Engineer: The site has a phenylalanine sitting out on a loop, where an antibody can reach it. It belongs to our target, a Streptococcus phage tail protein, or possibly one domain of it.

Target sequence: MAKIKKIPVGLEAIGTKVVVNPKYREVVSGNAENFVPFREFEVSGDQQNSVIIRVYGLGNSDTPKTKGLTMVKSASGLNFVTRLVGRKEEVQFEASELRFEK

Starting antibody Fv: VH: EVQLVESGGGLVKPGGSLKLSCTASGFSFSEYNMSWVRQTPEKRLEWVAFINDGGSSKYYPDTVKGRFTISRDNAENTLYLQMSSLKSEDTAIYYCARLRYLYFEYWGLGTTLTVSS VL: DIQMTQSPSSLSASLGGRVTITCKASQDITGPLAWYQHKPGKGPRLLIHYTSTLQPGIPSRFSGSGSGRDYSFSISNLEPEDVATYYCLQYSQGYSFGAGTKLELK

Modelled complex:
Amino acid sequence: MAKIKKIPVGLEAIGTKVVVNPKYREVVSGNAENFVPFREFEVSGDQQNSVIIRVYGLGNSDTPKTKGLTMVKSASGLNFVTRLVGRKEEVQFEASELRFEK
Amino acid sequence: EVQLVESGGGLVKPGGSLKLSCTASGFSFSEYNMSWVRQTPEKRLEWVAFINDGGSSKYYPDTVKGRFTISRDNAENTLYLQMSSLKSEDTAIYYCARLRYLYFEYWGLGTTLTVSS
Amino acid sequence: DIQMTQSPSSLSASLGGRVTITCKASQDITGPLAWYQHKPGKGPRLLIHYTSTLQPGIPSRFSGSGSGRDYSFSISNLEPEDVATYYCLQYSQGYSFGAGTKLELK
Repeated sequence: MAKIKKIPVGLEAIGTKVVVNPKYREVVSGNAENFVPFREFEVSGDQQNSVIIRVYGLGNSDTPKTKGLTMVKSASGLNFVTRLVGRKEEVQFEASELRFEK
Repeated sequence: EVQLVESGGGLVKPGGSLKLSCTASGFSFSEYNMSWVRQTPEKRLEWVAFINDGGSSKYYPDTVKGRFTISRDNAENTLYLQMSSLKSEDTAIYYCARLRYLYFEYWGLGTTLTVSS
Repeated sequence: DIQMTQSPSSLSASLGGRVTITCKASQDITGPLAWYQHKPGKGPRLLIHYTSTLQPGIPSRFSGSGSGRDYSFSISNLEPEDVATYYCLQYSQGYSFGAGTKLELK
């Protein structure tokens, strides 16, 4: 099996202005070895359109509250990763922190 | 200011049960993920339980899984840890912690559980 | 499971001095690493998260660095209130704390 590689990137890998869809999916990875809850958002910028970003441990306190367009302010620990989705490798992003503009 | 105050610790015999409480103030409790973390007599820190802000997701290390249950009452700003089938190695100071992302941002003062014959 | 080996277990240093504490992970952890200060009778205090990001309100004489498996924490210009036990925490895969470092002043 190929190992998933994480490649550190800046937010500019998605774009100079990154817009987030405030609707998210909460996903809980409950396997015995890795307890890692996350929320997934769809984001778009001038370099990537409609891509998924996982934000680990994000609770309501740090999640956008508006239903309109929300901009990403900054990210920490941003990586681009490849994951198997069904039978195909898909490119996704993940972050340890993701901060949103008001 | 953020405050977390644990209570309910005490002396329990092996096989016994005890419920810890943590009362939160100074922040919007229902918007934060929470954890319990303990410090053993050997001064080691160990994560014990996680609960998300809504209470729908709960996680435990294998050392306590099946014996401990984390819960929360968002209307009362209170976090709980129900412990059963207690063992001597559960002896520790138990801390309530407020999370940011996955790290423990604020901690209470702790409450002590002693499990002894 | 990721094991964190924290060194040294204790150290003694002079006021105004500098100390460095290290944590080595058994696997690559790629950044999710925090440093805590713990004094008796209090809860631990978050100093640094994600390797090097200072928590708001923490003096800049505290610093962190590292990558992969090897992480360092330093205190410069030591003050009396820095007498404490310090712990690293990896939060990349589950949670693992280092065993702690007790700092004393000479």

Numbering runs sequentially along each chain. How do the two meet?

Analyst: That phenylalanine, target F35, lies against heavy-chain W47, F50 and Y59 and light-chain Y95. The heavy-chain CDRs also cover the target loop from G57 to D62 and reach the strand carrying E97. Every structure and effect here comes from computational prediction, with nothing measured.

Engineer: How is binding affected by heavy-chain Y to S at position 101?

Analyst: Very negatively, in the prediction. This CDR-H3 tyrosine packs against target V55, L58, D62 and E97 and hydrogen bonds to the backbone of target L98. The mutant has no reliable pose, probably because serine is too small to span that surface.

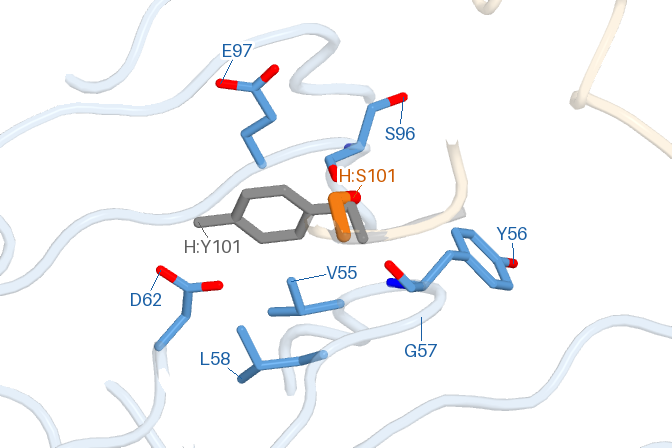
Heavy-chain Y to S at position 101, overlaid on the earlier pose near target V55, L58 and E97, with the old side chain gray, the new one orange and target residues blue. In every panel, a dashed line is a polar contact in that particular model; only those that persist from model to model count as bonds in the text.

Engineer: Take heavy-chain L to A at position 102 and Y to R at position 103, with light-chain T to D at position 30. Better binder, worse or equivalent?

Analyst: A far worse predicted binder, with no settled placement. Heavy-chain L102 rests on target Y56 and G57, heavy-chain Y103 grazes target E97, and light-chain T30 makes no lasting contact. Lost leucine packing could explain it, but the three mutations can't be separated here.

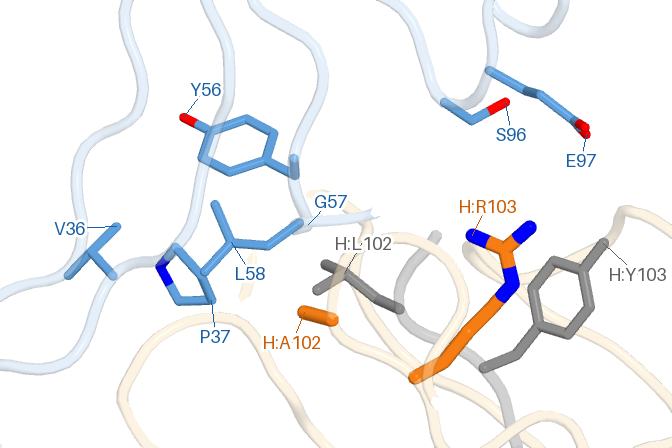
Heavy-chain L to A at position 102 and Y to R at position 103, near target Y56, G57 and E97.

Engineer: Is heavy-chain N to R at position 33 a neutral change?

Analyst: No, it is predicted to be highly detrimental. The CDR-H1 asparagine hydrogen bonds to the backbone of target G57. With arginine, no convincing complex forms; a long, charged side chain may fit poorly against that uncharged stretch.

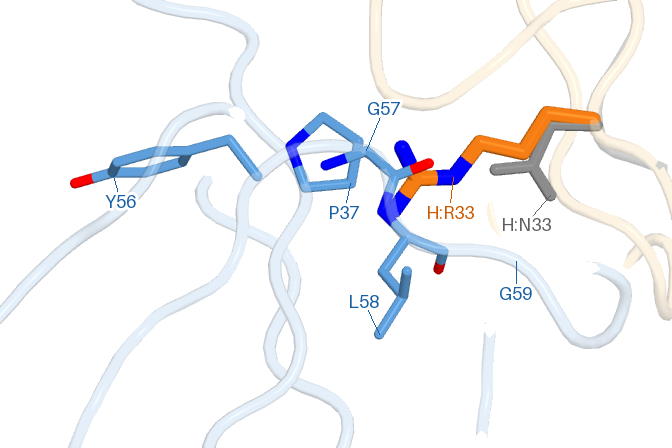
Heavy-chain N to R at position 33, overlaid on the earlier pose beside target G57, L58 and G59.

Engineer: What happens to affinity with heavy-chain Y to L at position 32 and Y to V at position 101, plus light-chain G to T at position 94?

Analyst: Predicted affinity falls sharply, and the pose becomes uncertain. Heavy-chain Y32 leans on target S61, and light-chain G94 just brushes target F35. Given the serine result, I suspect the loss of heavy-chain Y101, though this mutant doesn't isolate it.

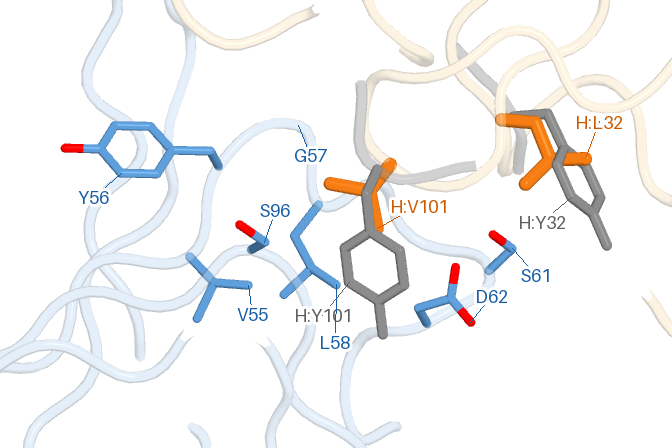
Heavy-chain Y to V at position 101 and Y to L at position 32, overlaid on the earlier pose near target V55, L58 and S61.

Engineer: Does heavy-chain S to T at position 57 give better affinity than the best design so far?

Analyst: No, much poorer predicted affinity, without a dependable pose. This CDR-H2 serine hardly reaches target V28, so the contacts don't explain why one added methyl costs so much.

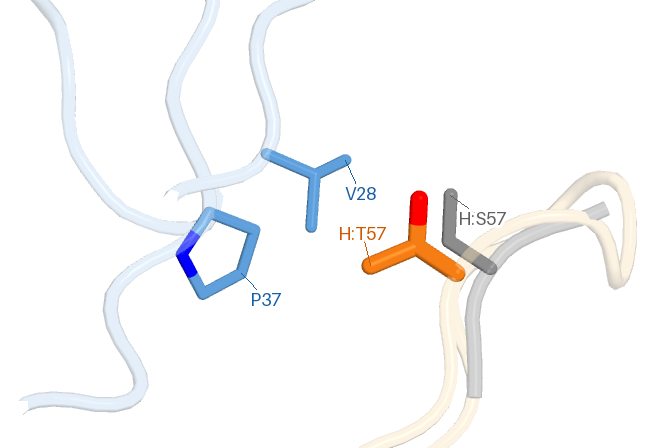
Heavy-chain S to T at position 57, overlaid on the earlier pose near target V28 and P37.

Engineer: Is heavy-chain N to S at position 33 favourable?

Analyst: No, it is modelled as strongly unfavourable, and the antibody finds no clear position. Serine may be too short to keep the hydrogen bond to target G57, and it offers little packing in exchange.

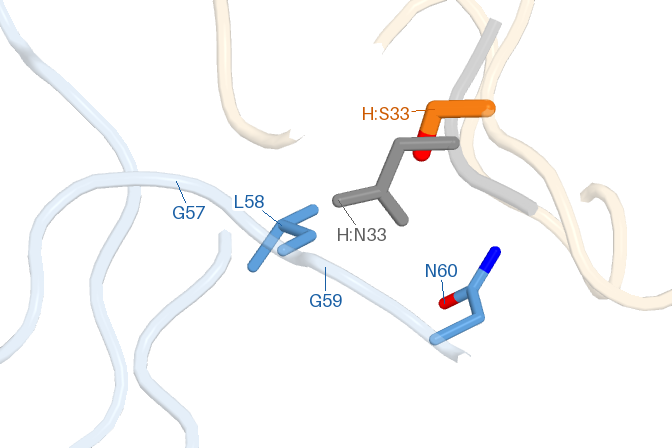
Heavy-chain N to S at position 33, beside target G57 to N60.

Engineer: How does binding respond to heavy-chain Y to R at position 103 alone?

Analyst: Positively, by the prediction. Where tyrosine only grazes target E97, arginine forms a salt bridge with it, and that charge pairing plausibly supplies the gain. This becomes the best design so far, so the earlier loss with this arginine likely comes from its companion mutations.

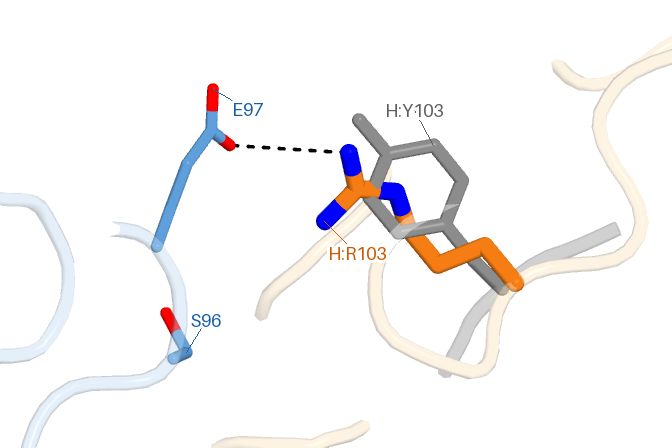
Heavy-chain Y to R at position 103, beside target S96 and E97.

Engineer: With that carried forward, evaluate heavy-chain E to Q at position 31, Y to Q at position 101 and R to E at position 103.

Analyst: A much worse binder is predicted, with no trustworthy pose. The mutations remove the heavy-chain E31 salt bridge to target K65, the broad tyrosine packing, and the salt bridge to target E97, where like charges could now meet. Any of these might contribute.

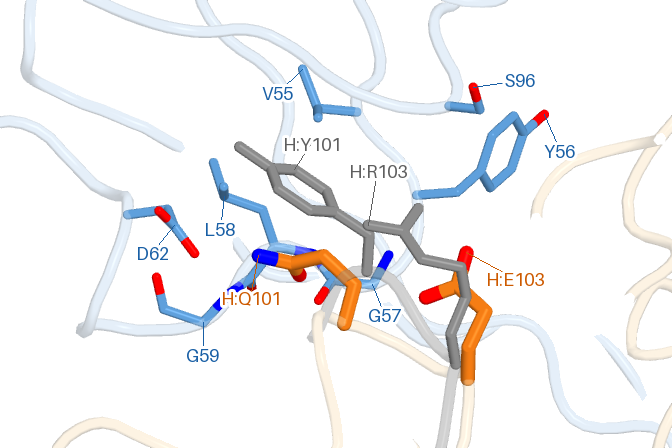
Heavy-chain Y to Q at position 101 and R to E at position 103, overlaid on the earlier pose near target V55, L58 and D62.

Engineer: Is heavy-chain D to G at position 53 neutral for binding?

Analyst: No, the computed effect is severely detrimental. This CDR-H2 aspartate forms a salt bridge with target R39 and hydrogen bonds to both the side chain and backbone of target N60. Glycine lacks the carboxylate, which may be why no stable pose emerges.

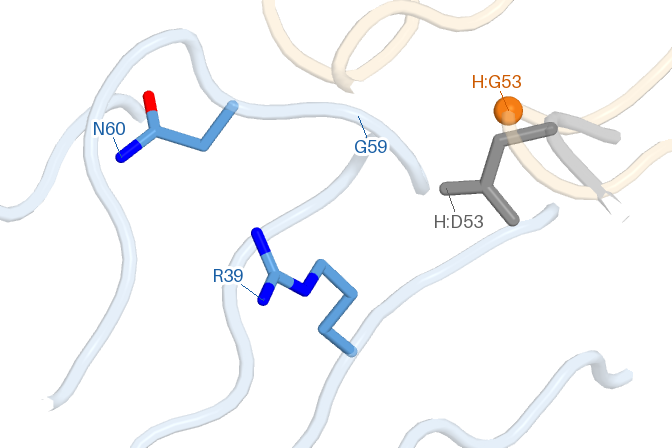
Heavy-chain D to G at position 53, near target R39, G59 and N60.

Engineer: What do heavy-chain Y to N at position 32, F to L at position 50 and D to E at position 53 do to affinity?

Analyst: They lower it greatly in the prediction, leaving the placement unresolved. The rings that rest on target S61 and F35 both go. Glutamate keeps the charge but may overshoot target N60. No single mutation can be blamed.

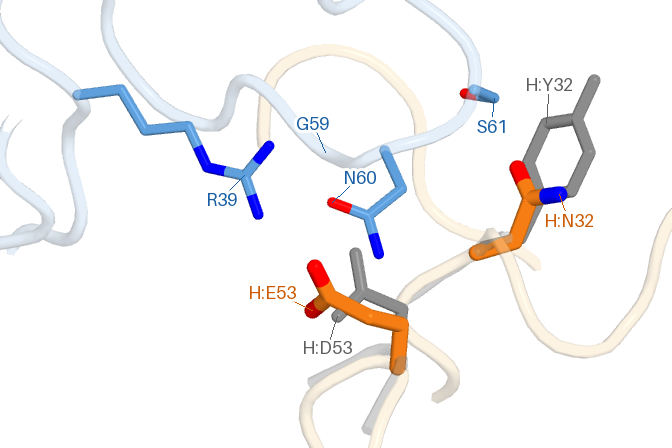
Heavy-chain D to E at position 53 and Y to N at position 32, overlaid on the earlier pose near target R39, N60 and S61.

Engineer: Do heavy-chain N to F at position 33, L to G at position 102 and R to P at position 103 improve on the best design so far?

Analyst: No, expected affinity is far poorer, and the pose shifts. The phenylalanine packs on target P37, where asparagine only skims target G57 and G59. Glycine trades the leucine's packing for a backbone hydrogen bond to target P37, and proline meets target L58 in place of the E97 salt bridge. Heavy-chain Y101 picks up target P37, F38 and R39, while heavy-chain E31 loses target S61 and K65. The new contacts apparently don't repay the losses.

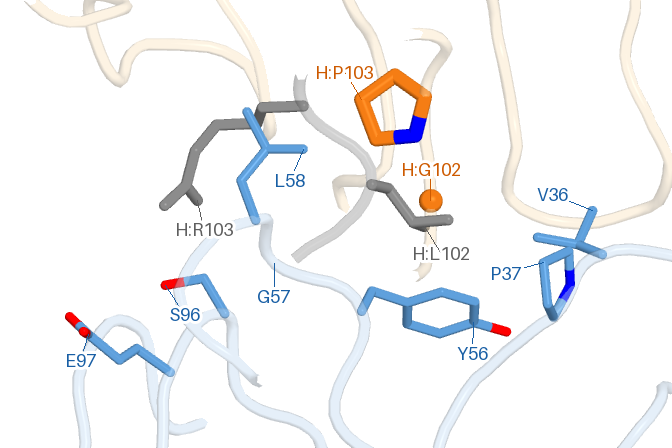
Heavy-chain L to G at position 102 and R to P at position 103, near target P37, L58 and E97.

Engineer: Would heavy-chain Y to L at position 59 count as favourable?

Analyst: No, it is predicted to be unfavourable, though less drastically. Tyrosine covers target V28 and F35, whereas leucine touches target F35 and P37. Heavy-chain S57 gains target V28 and heavy-chain L102 gains target V36, but heavy-chain W47 and F50 and light-chain Y95 all lose target F35. Thinner aromatic cover there is the likely cost.

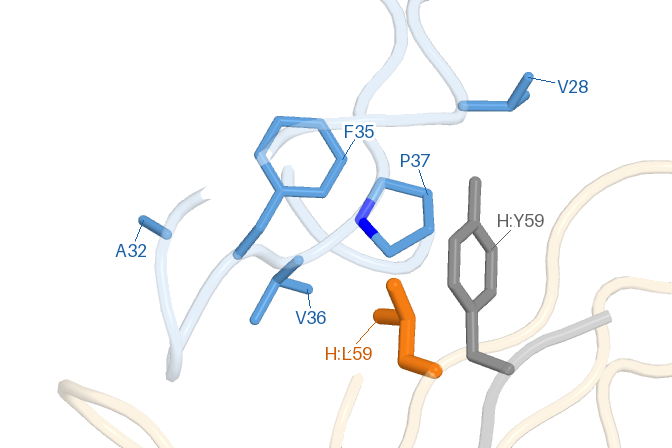
Heavy-chain Y to L at position 59, near target V28, F35 and P37.

Engineer: How is binding affected by heavy-chain L to A at position 102 by itself?

Analyst: Very negatively, as modelled, with no credible pose. In the best design so far, this leucine packs against target P37, Y56 and G57, and alanine probably leaves a gap. That alone could account for the earlier triple mutant containing this alanine.

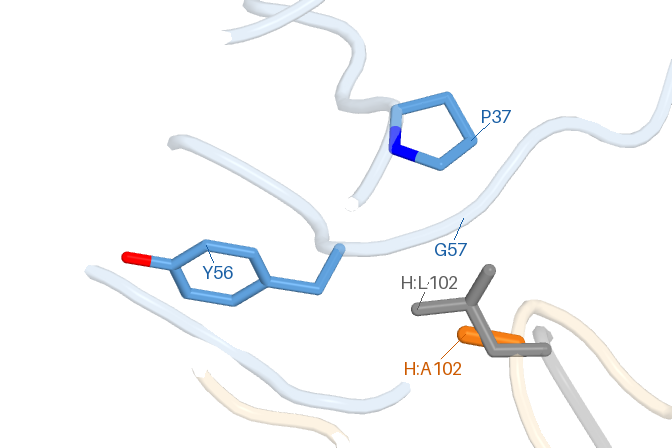
Heavy-chain L to A at position 102, near target P37, Y56 and G57.

Engineer: Consider heavy-chain N to F at position 33, S to Y at position 57 and Y to L at position 59. Better, worse or equivalent?

Analyst: A better predicted binder, and all three mutations carry forward. The phenylalanine lies along target G57, L58 and G59, where glycines leave backbone open to a flat ring. The new tyrosine packs on target F35 and P37 and hydrogen bonds to the F35 backbone, whereas serine has no steady contact. The leucine only grazes target F35. Light-chain Y50 gains target S76, while heavy-chain W47 loses target F35 and heavy-chain D53 loses its salt bridge to target R39.

Since the leucine hurts alone, the new rings may be compensating, but the credit belongs to the set.

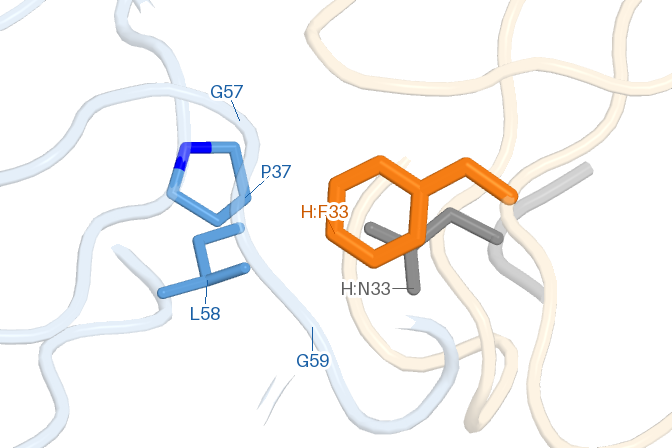
Heavy-chain N to F at position 33, near target G57, L58 and G59.

Engineer: Is heavy-chain Y to P at position 57 a neutral change?

Analyst: No, it is predicted to be very detrimental. Proline touches target V28 and F35 but gives up the P37 packing and the hydrogen bond. It may also distort CDR-H2.

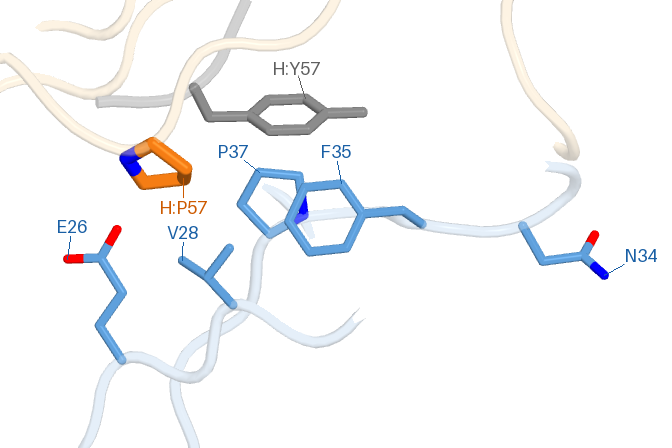
Heavy-chain Y to P at position 57, near target V28, F35 and P37.

Engineer: Which design is best overall?

Analyst: The one with heavy-chain N to F at position 33, S to Y at position 57, Y to L at position 59 and Y to R at position 103. Its predicted binding is far better than at the start, with moderate confidence in the interface.

Final sequence: VH: EVQLVESGGGLVKPGGSLKLSCTASGFSFSEYFMSWVRQTPEKRLEWVAFINDGGSYKLYPDTVKGRFTISRDNAENTLYLQMSSLKSEDTAIYYCARLRYLRFEYWGLGTTLTVSS VL: DIQMTQSPSSLSASLGGRVTITCKASQDITGPLAWYQHKPGKGPRLLIHYTSTLQPGIPSRFSGSGSGRDYSFSISNLEPEDVATYYCLQYSQGYSFGAGTKLELK

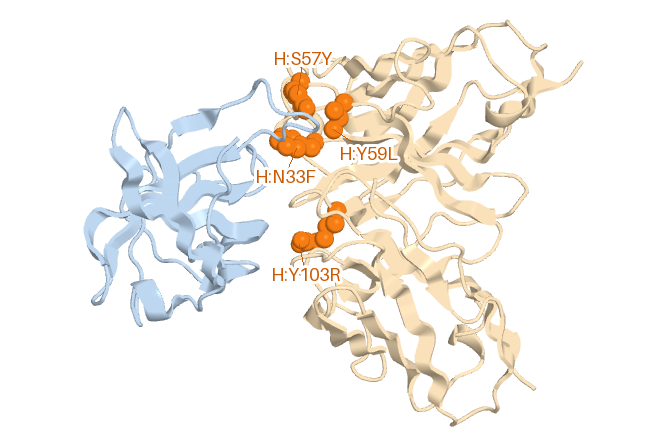
The whole final complex, with the target pale blue, the binder pale orange and side chains that differ from the start as orange spheres.

Engineer: So what does this target want from a binder?

Analyst: The predictions favor a CDR-H3 with tyrosine at heavy-chain 101 spanning target V55, L58, D62 and E97, leucine at 102 against target G57, and arginine at 103 pairing with target E97. They also favor aspartate at heavy-chain 53 beside target N60. As part of a set, phenylalanine at heavy-chain 33 suits target G57 to G59, and tyrosine at heavy-chain 57 suits target F35 and P37. Salt bridges from heavy-chain E31 and R100 to target K65 and D62 persist, though neither is tested alone.

On the heavy chain, the predictions argue against shrinking 53, 101 or 102, against arginine or serine at 33, and against threonine or proline at 57. They also disfavor removing the ring at 59 unless another covers target F35.